The target was a PucR C-terminal helix-turn-helix domain-containing protein from Nocardioides, possibly just one domain of it. The site was mostly helical and rich in acidic side chains.

Target sequence: MRHVAVSDPRGSIAYSDLGVERILALDDNVGEVERLIDDWLGELLSYDDGHGTDLVPTLATYLDLGGRYDDTARELSVHRNTLRYRFGRIAEISDHDLADVDTRLNLHLALRAWRFRRAPRR

The binder was a nanobody, numbered here sequentially along its chain.

Starting sequence: QVQLVESGGGLVQPGGSLRLSCAASGFTFSKYLMYWVRQAPGKGPEWLSHMSPRGKVKKYTDSVKGRFTISRDNAKNTLYLQMNSLKPDDTAVYYCVADGPGSDDPKYWGQGTQVTVSS

Modelled complex:
């Protein structure tokens, strides 16, 4: 219960604007949140860990910016060719169709959960 | 040092089956994207199948889809290719390939194992 600061509307964890992270912080959901992250991101996370690559952060930025390649390349300060390579690798490693709305929603949720779960540990 | 060692090749009649194995060492196998590639005499390499690090995603080229099955055992650091309904056109050297660490790095290749499909 040490991290129930989520109840603060302005919150020390400051996710009132995102809403979903407040739900993800509930202790009752820990196992399901871990399963969500594993089901949607596990292959990519394993690859990034084994290769020292940034496929997961790249995918997160892409989805946060509304799925726009030029904005993503600019935000990450990478050339479009690098971005194209990373998405090619994401396609080889995962079975995700980024043109599918439901897939994008679930991936985005998983990426937010993954980022939130990594941040609170002291 | 990275090593990929293929085994299980041989001579088989059309319609027969073989199971190829690839023993991996020198890297964390469970975190690597793995491939099967074949090369027939006088032809370029044909990328047949790949499998994601944890084995949840499998992809196949059209020429082998439905006949070949890729699998891996991360506890044994071994990649497999089950080949059913073999045809003379499947005659080739079969290679196990691992993805390299970066976009410009070469992939790691095994030495290959010969598969011959003949009457």
């Amino acid at each position: 219960m040490r991290h129930v600061a989520v109840s603060d509307p302005r919150g020390s964890i400051a996710y009132s604007d995102l809403g979903v992270e407040r739900i993800l912080a509930l202790d009752d959901n820990v196992g399901e949140v871990e399963r969500l992250i594993d089901d949607w991101l596990g292959e990519l996370l394993s690859y990034d860990d084994g290769h020292g690559t940034d496929l997961v952060p790249t995918l997160a930025t892409y989805l946060d910016l509304g799925g726009r390649y030029d904005d993503t390349a600019r935000e990450l300060s990478v050339h479009r060719n690098t971005l194209r390579y990373r998405f090619g690798r994401i396609a080889e490693i995962s079975d995700h169709d980024l043109a599918d709305v439901d897939t994008r929603l679930n991936l985005h949720l998983a990426l937010r959960a993954w980022r939130f779960r990594r941040a609170p540990r002291r | 040092q990275v090593q990929l060692v293929e085994s299980g090749g041989g001579l088989v009649q059309p319609g027969g089956s073989l199971r190829l194995s690839c023993a991996a060492s020198g890297f964390t196998f469970s975190k690597y994207l793995m491939y099967w590639v074949r090369q027939a005499p006088g032809k370029g390499p044909e990328w047949l199948s790949h499998m994601s690090p944890r084995g949840k995603v499998k992809k196949y080229t059209d020429s082998v889809k439905g006949r070949f099955t890729i699998s891996r055992d991360n506890a044994k650091n071994t990649l497999y290719l089950q080949m059913n309904s073999l045809k003379p056109d499947d005659t080739a050297v079969y290679y196990c390939v691992a993805d390299g660490p970066g976009s410009d790095d070469p992939k790691y290749w095994g030495q290959g194992t010969q598969v011959t499909v003949s009457s």

The nanobody's CDR2 faced target residues Asp38 to Tyr47 and Glu92 to Asp95, while CDR1 and CDR3 reached the target's Tyr47, Asp49 to His51, Tyr85 and Arg89. All structures and binding changes here came from computation, and none was measured. Each mutant was compared with its parent, the best design up to that point.

## Mutant 1: Lys59Gln

Lys59Gln in CDR2 was predicted to diminish binding sharply. Lys59 had lain against the target's Asp95 and formed a salt bridge with it, and the mutant could not be placed reliably. Glutamine is polar but neutral, so the lost charge pairing was a plausible cause.

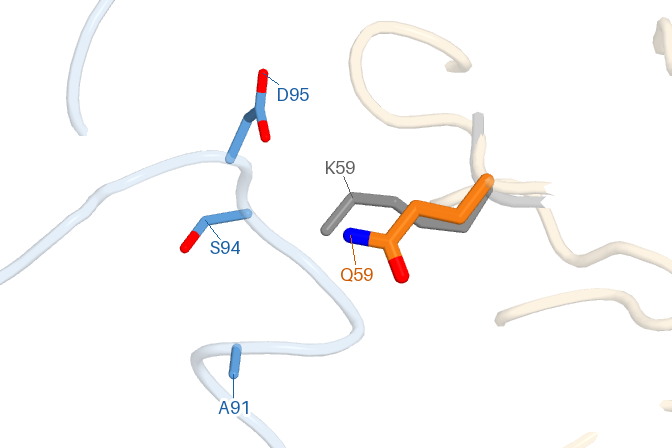
Lys59Gln overlaid on the parent's pose near target Ala91, Ser94 and Asp95, with the old side chain gray, the new one orange and the target blue. Only one of the repeated predictions is pictured each time, with dashes for its possible hydrogen bonds; a bond that most other predictions lack is treated as absent in the text.

## Mutant 2: Ser52Arg

Ser52Arg, also in CDR2, was far inferior by the score. The small serine had nestled against the target's Glu43 and hydrogen-bonded to it, whereas arginine gave no dependable binding geometry. A positive charge might seem ideal beside glutamate, but there was probably no room for so long a side chain.

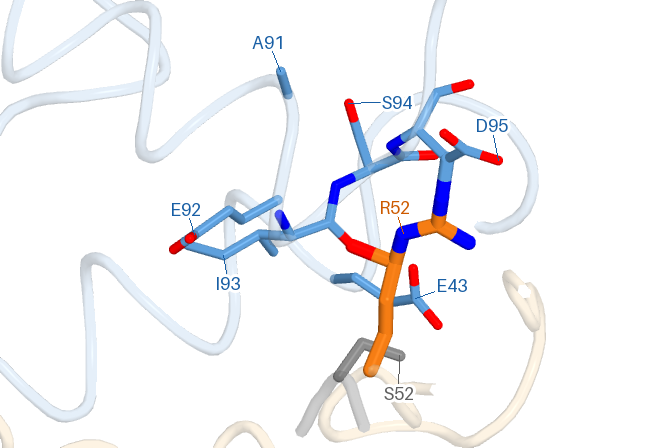
Ser52Arg with target Glu43 and Ala91 to Asp95.

## Mutant 3: Ser52His

Ser52His was much less likely to bind, by the model. Serine's hydrogen bond to target Glu43 again gave way to an uncertain complex. Histidine can also donate hydrogen bonds, so its bulky ring seemed the likelier problem.

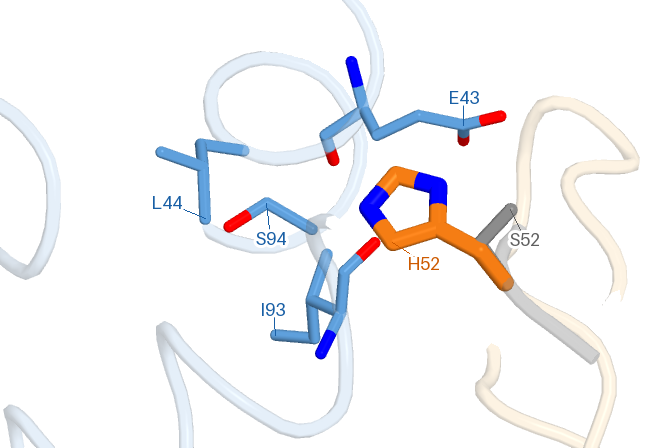
Ser52His on the parent's pose, with target Glu43, Leu44, Ile93 and Ser94.

## Mutant 4: Pro53Tyr

With Pro53Tyr in CDR2, affinity was expected to fall steeply. Proline had rested on the target's Tyr47, and the model found no convincing arrangement for its replacement. Tyrosine may have crowded the helix, or the loop may have needed proline's rigidity.

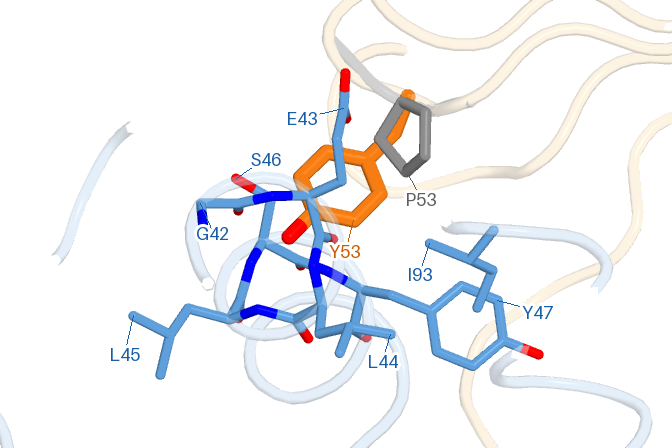
Pro53Tyr on the parent's pose, with target Gly42 to Tyr47 and Ile93.

## Mutant 5: Asp105Gly

Asp105Gly in CDR3 was predicted to boost binding, and this mutant became the parent. Neither residue touched the target consistently, but the nanobody's Gly102 gained a backbone-to-backbone hydrogen bond with target His51. The effect was presumably indirect: glycine may have let the loop settle differently, and it removed a negative charge from a binder approaching an acidic surface.

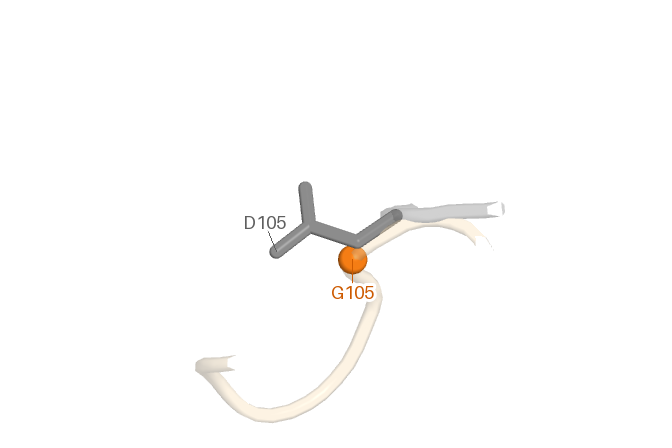
Asp105Gly, with no target residue near enough to be drawn.

## Mutant 6: Arg54Leu

Arg54Leu in CDR2 scored about level with the parent and was not kept. Leucine gave up arginine's salt bridge to target Asp38 and hydrogen bond to the Gly42 backbone. It still lay against target Gly42, Glu43 and Ser46 and kept its backbone bond to Glu43, while the nanobody's Ser30 gained a backbone bond to Ser46. Covering the helix apparently mattered more here than charge.

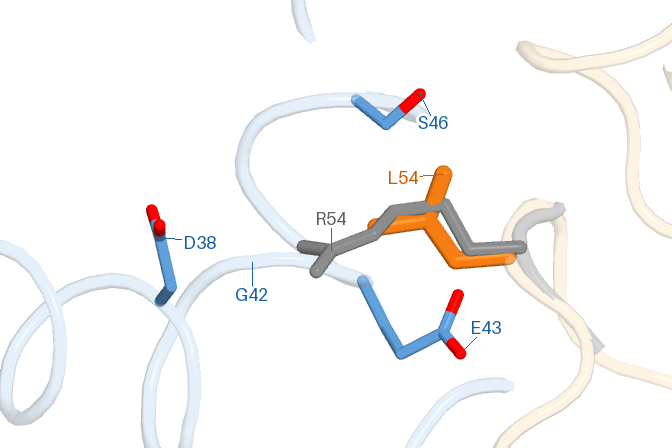
Arg54Leu with target Asp38, Gly42, Glu43 and Ser46.

## Mutant 7: Lys56Arg

Lys56Arg in CDR2 left predicted affinity essentially unchanged, so the parent stayed. Arginine kept lysine's salt bridge to target Asp38 and its contacts with Glu43, adding a bridge to Asp39 and a hydrogen bond to the Asp38 backbone. Such extra pairings may yield little when they compete with water.

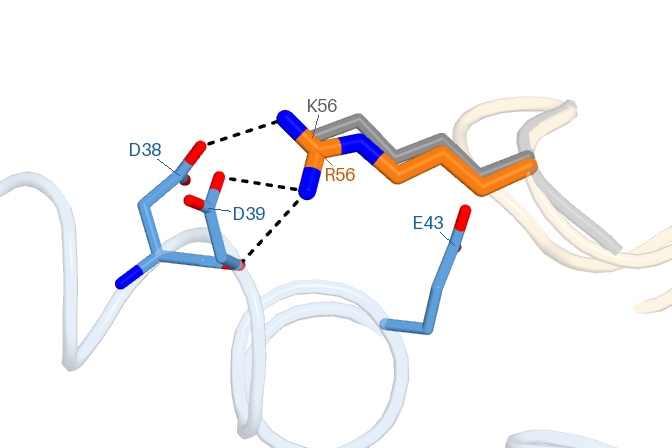
Lys56Arg with target Asp38, Asp39 and Glu43.

## Mutant 8: Tyr32Ser

Tyr32Ser in CDR1 was superior by the score and was carried forward alongside Gly105. Tyrosine had leaned on the target's His51, which serine only grazed. In CDR3, Ser103 stopped packing against target Tyr85, and Lys107 no longer sat close to target Arg89. Easing that repulsion between positive charges may have helped, though the contacts did not settle the cause.

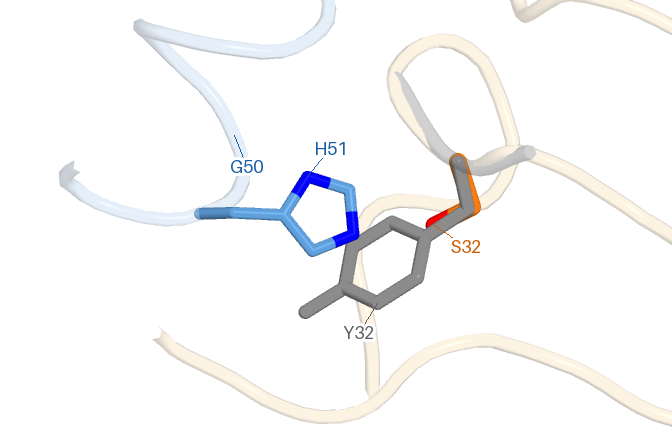
Tyr32Ser with target Gly50 and His51.

## Mutant 9: Gly55Ile

Gly55Ile in CDR2 was expected to reduce affinity greatly. The backbone hydrogen bond to target Glu43 survived, but the nanobody's Pro53 came off target Ser46 and Tyr47, and its Val57 left Ile93. New backbone bonds from CDR3's Asp104 and Gly105 to target Tyr85 did not compensate. Glycine permits turn shapes that branched isoleucine resists, so the loop was probably distorted.

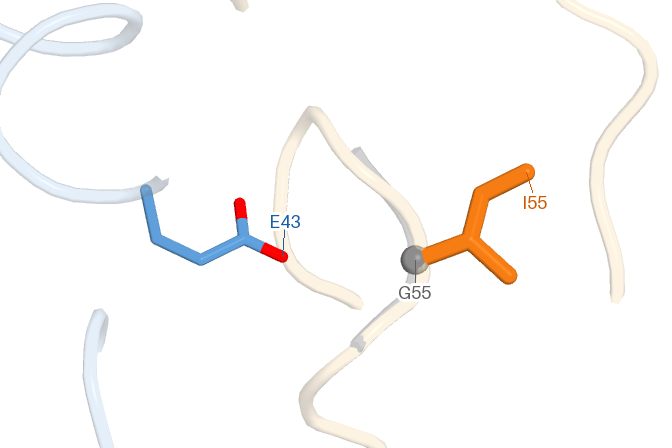
Gly55Ile with target Glu43.

## Mutant 10: Val57Thr

Val57Thr in CDR2 was about as likely to bind as the parent, by the model, and was set aside. Valine had covered target Ile93, Ser94 and Asp95. The similarly shaped threonine touched only Ile93 but hydrogen-bonded to its backbone, while the nanobody's Arg54 lost contact with target Ser46. The new bond seemed to offset the lost packing.

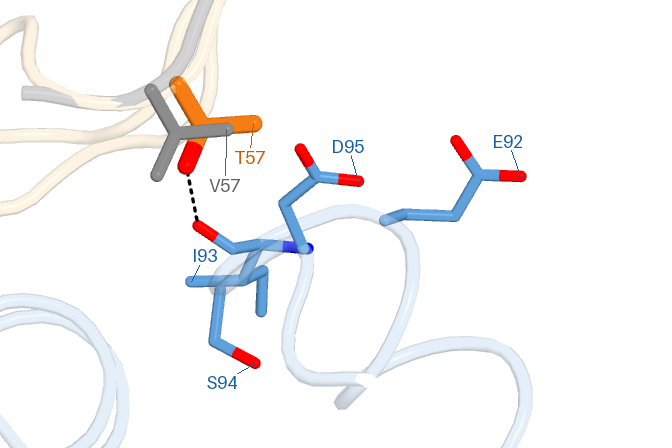
Val57Thr with target Glu92 to Asp95.

## Mutant 11: Lys56Arg

Lys56Arg, now on the parent carrying Ser32, again made no real difference to the score and was dropped. Here lysine already paired with both target Asp38 and Asp39, so arginine added only a hydrogen bond to the Asp38 backbone.

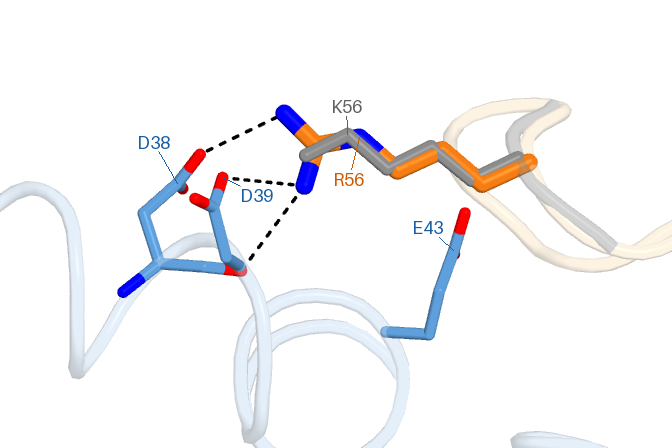
Lys56Arg beside target Asp38, Asp39 and Glu43.

## Mutant 12: Pro53Arg

The model predicted that Pro53Arg would severely diminish binding. Proline had sat against target Ser46 and Tyr47, but with arginine the nanobody's placement became unreliable. As with tyrosine, added bulk or lost loop rigidity could have been responsible.

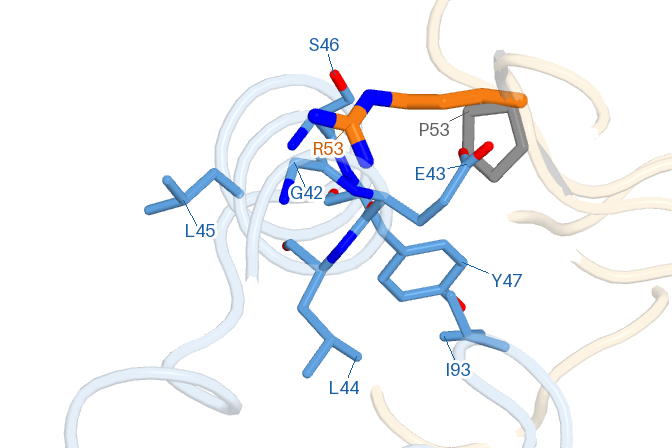
Pro53Arg on the parent's pose, with target Gly42 to Tyr47 and Ile93.

## Mutant 13: Gly102His

Gly102His in CDR3 was expected neither to enhance nor to reduce affinity appreciably, and glycine stayed. Both residues made the same backbone-to-backbone hydrogen bond with target His51. That bond needs no particular side chain, which probably explained the tolerance.

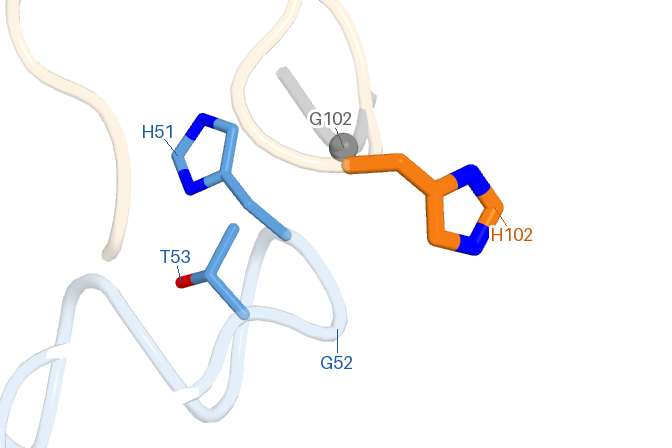
Gly102His with target His51, Gly52 and Thr53.

## Mutant 14: Gly100Leu

Gly100Leu in CDR3 was inferior by the score. Glycine had only brushed target His51, whereas leucine's backbone hydrogen-bonded to it, and the nanobody's Leu33 and Tyr35 gained contacts with target Glu92. However, its Pro53 lost contact with target Ser46, and its Ser103 lost a backbone bond to Tyr85. The larger residue may have nudged the nanobody into a poorer fit.

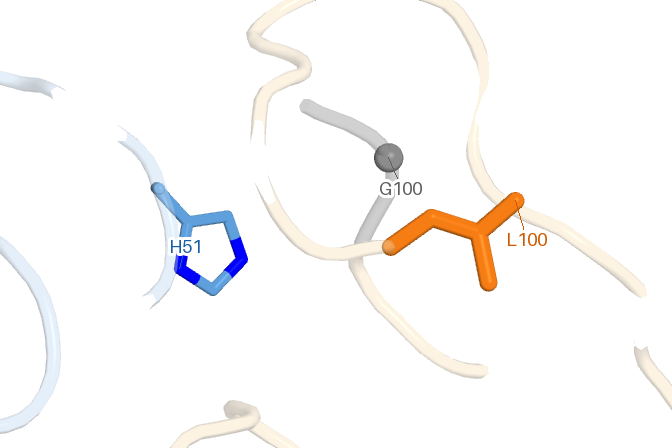
Gly100Leu with target His51.

## Mutant 15: Lys56Gln

Predicted binding held steady with Lys56Gln, which was not adopted. Both salt bridges to target Asp38 and Asp39 disappeared, while the packing and backbone bond to Glu43 remained. The nanobody's Gly105 gained a backbone bond to target Tyr85, and its Pro53 and Val57 lost contact with Ser46 and Ile93 respectively. The charge at position 56 appeared dispensable.

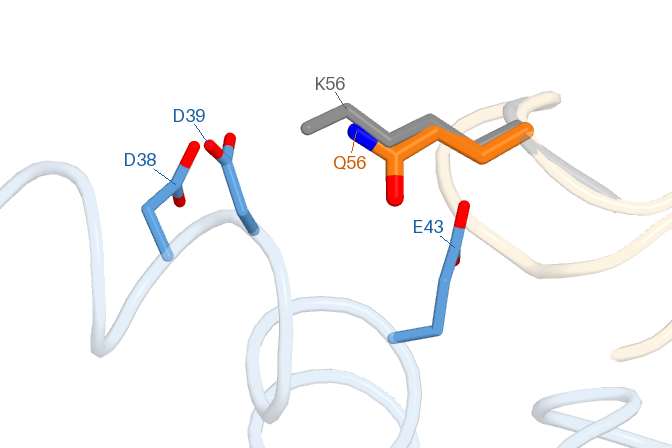
Lys56Gln with target Asp38, Asp39 and Glu43.

## Mutant 16: Lys56Asn

Lys56Asn likewise scored on a par with the parent, which was retained. Asparagine lost both salt bridges, but kept the contacts with target Glu43 and added another hydrogen bond to it. Every residue tried here held onto Glu43, suggesting that this was the position's main job.

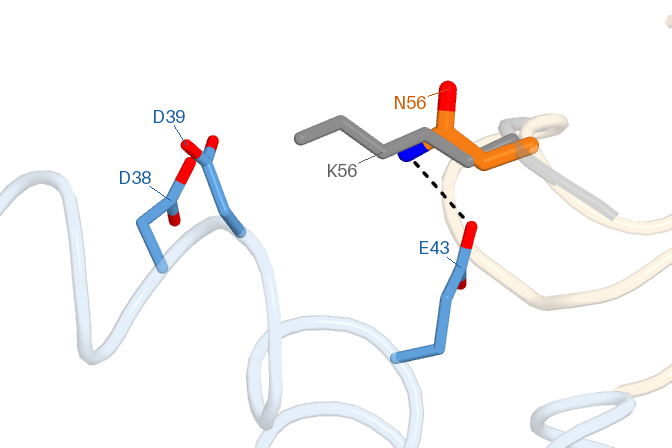
Lys56Asn with target Asp38, Asp39 and Glu43.

## The best design

The best design was mutant 8, carrying Tyr32Ser and Asp105Gly. It was far superior to the start by the score, although its predicted interface was only moderately confident.

Final sequence: QVQLVESGGGLVQPGGSLRLSCAASGFTFSKSLMYWVRQAPGKGPEWLSHMSPRGKVKKYTDSVKGRFTISRDNAKNTLYLQMNSLKPDDTAVYYCVADGPGSDGPKYWGQGTQVTVSS

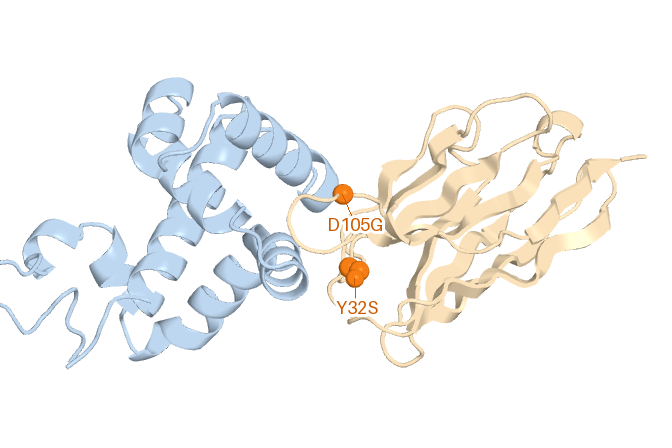
The final complex, with the target pale blue, the nanobody pale orange and the changed side chains as orange spheres.

## What this target wanted

The predictions favored a close-fitting CDR2 around the target's Glu43, which took hydrogen bonds from the nanobody's Ser52 and the backbone of residues 54 to 56. They favored small, polar serine at 52, proline at 53 against target Ser46 and Tyr47, glycine at 55, and positively charged Lys59 opposite target Asp95. There was more freedom at nanobody positions 54 (arginine or leucine), 56 (lysine, arginine, glutamine or asparagine), 57 (valine or threonine) and 102 (glycine or histidine).

The final model also paired the nanobody's Lys31 with target Asp49, Leu33 with Tyr47 and Ile93, His50 with Glu92, and Tyr35 and Asp99 with Arg89. These positions were never changed, so their importance remained untested.

Both predicted gains came from smaller side chains away from the core contacts, Ser32 and Gly105. The predictions argued against adding bulk at nanobody positions 52, 53, 55 or 100, neutralizing Lys59, or assuming that more salt bridges to this acidic site would improve a design.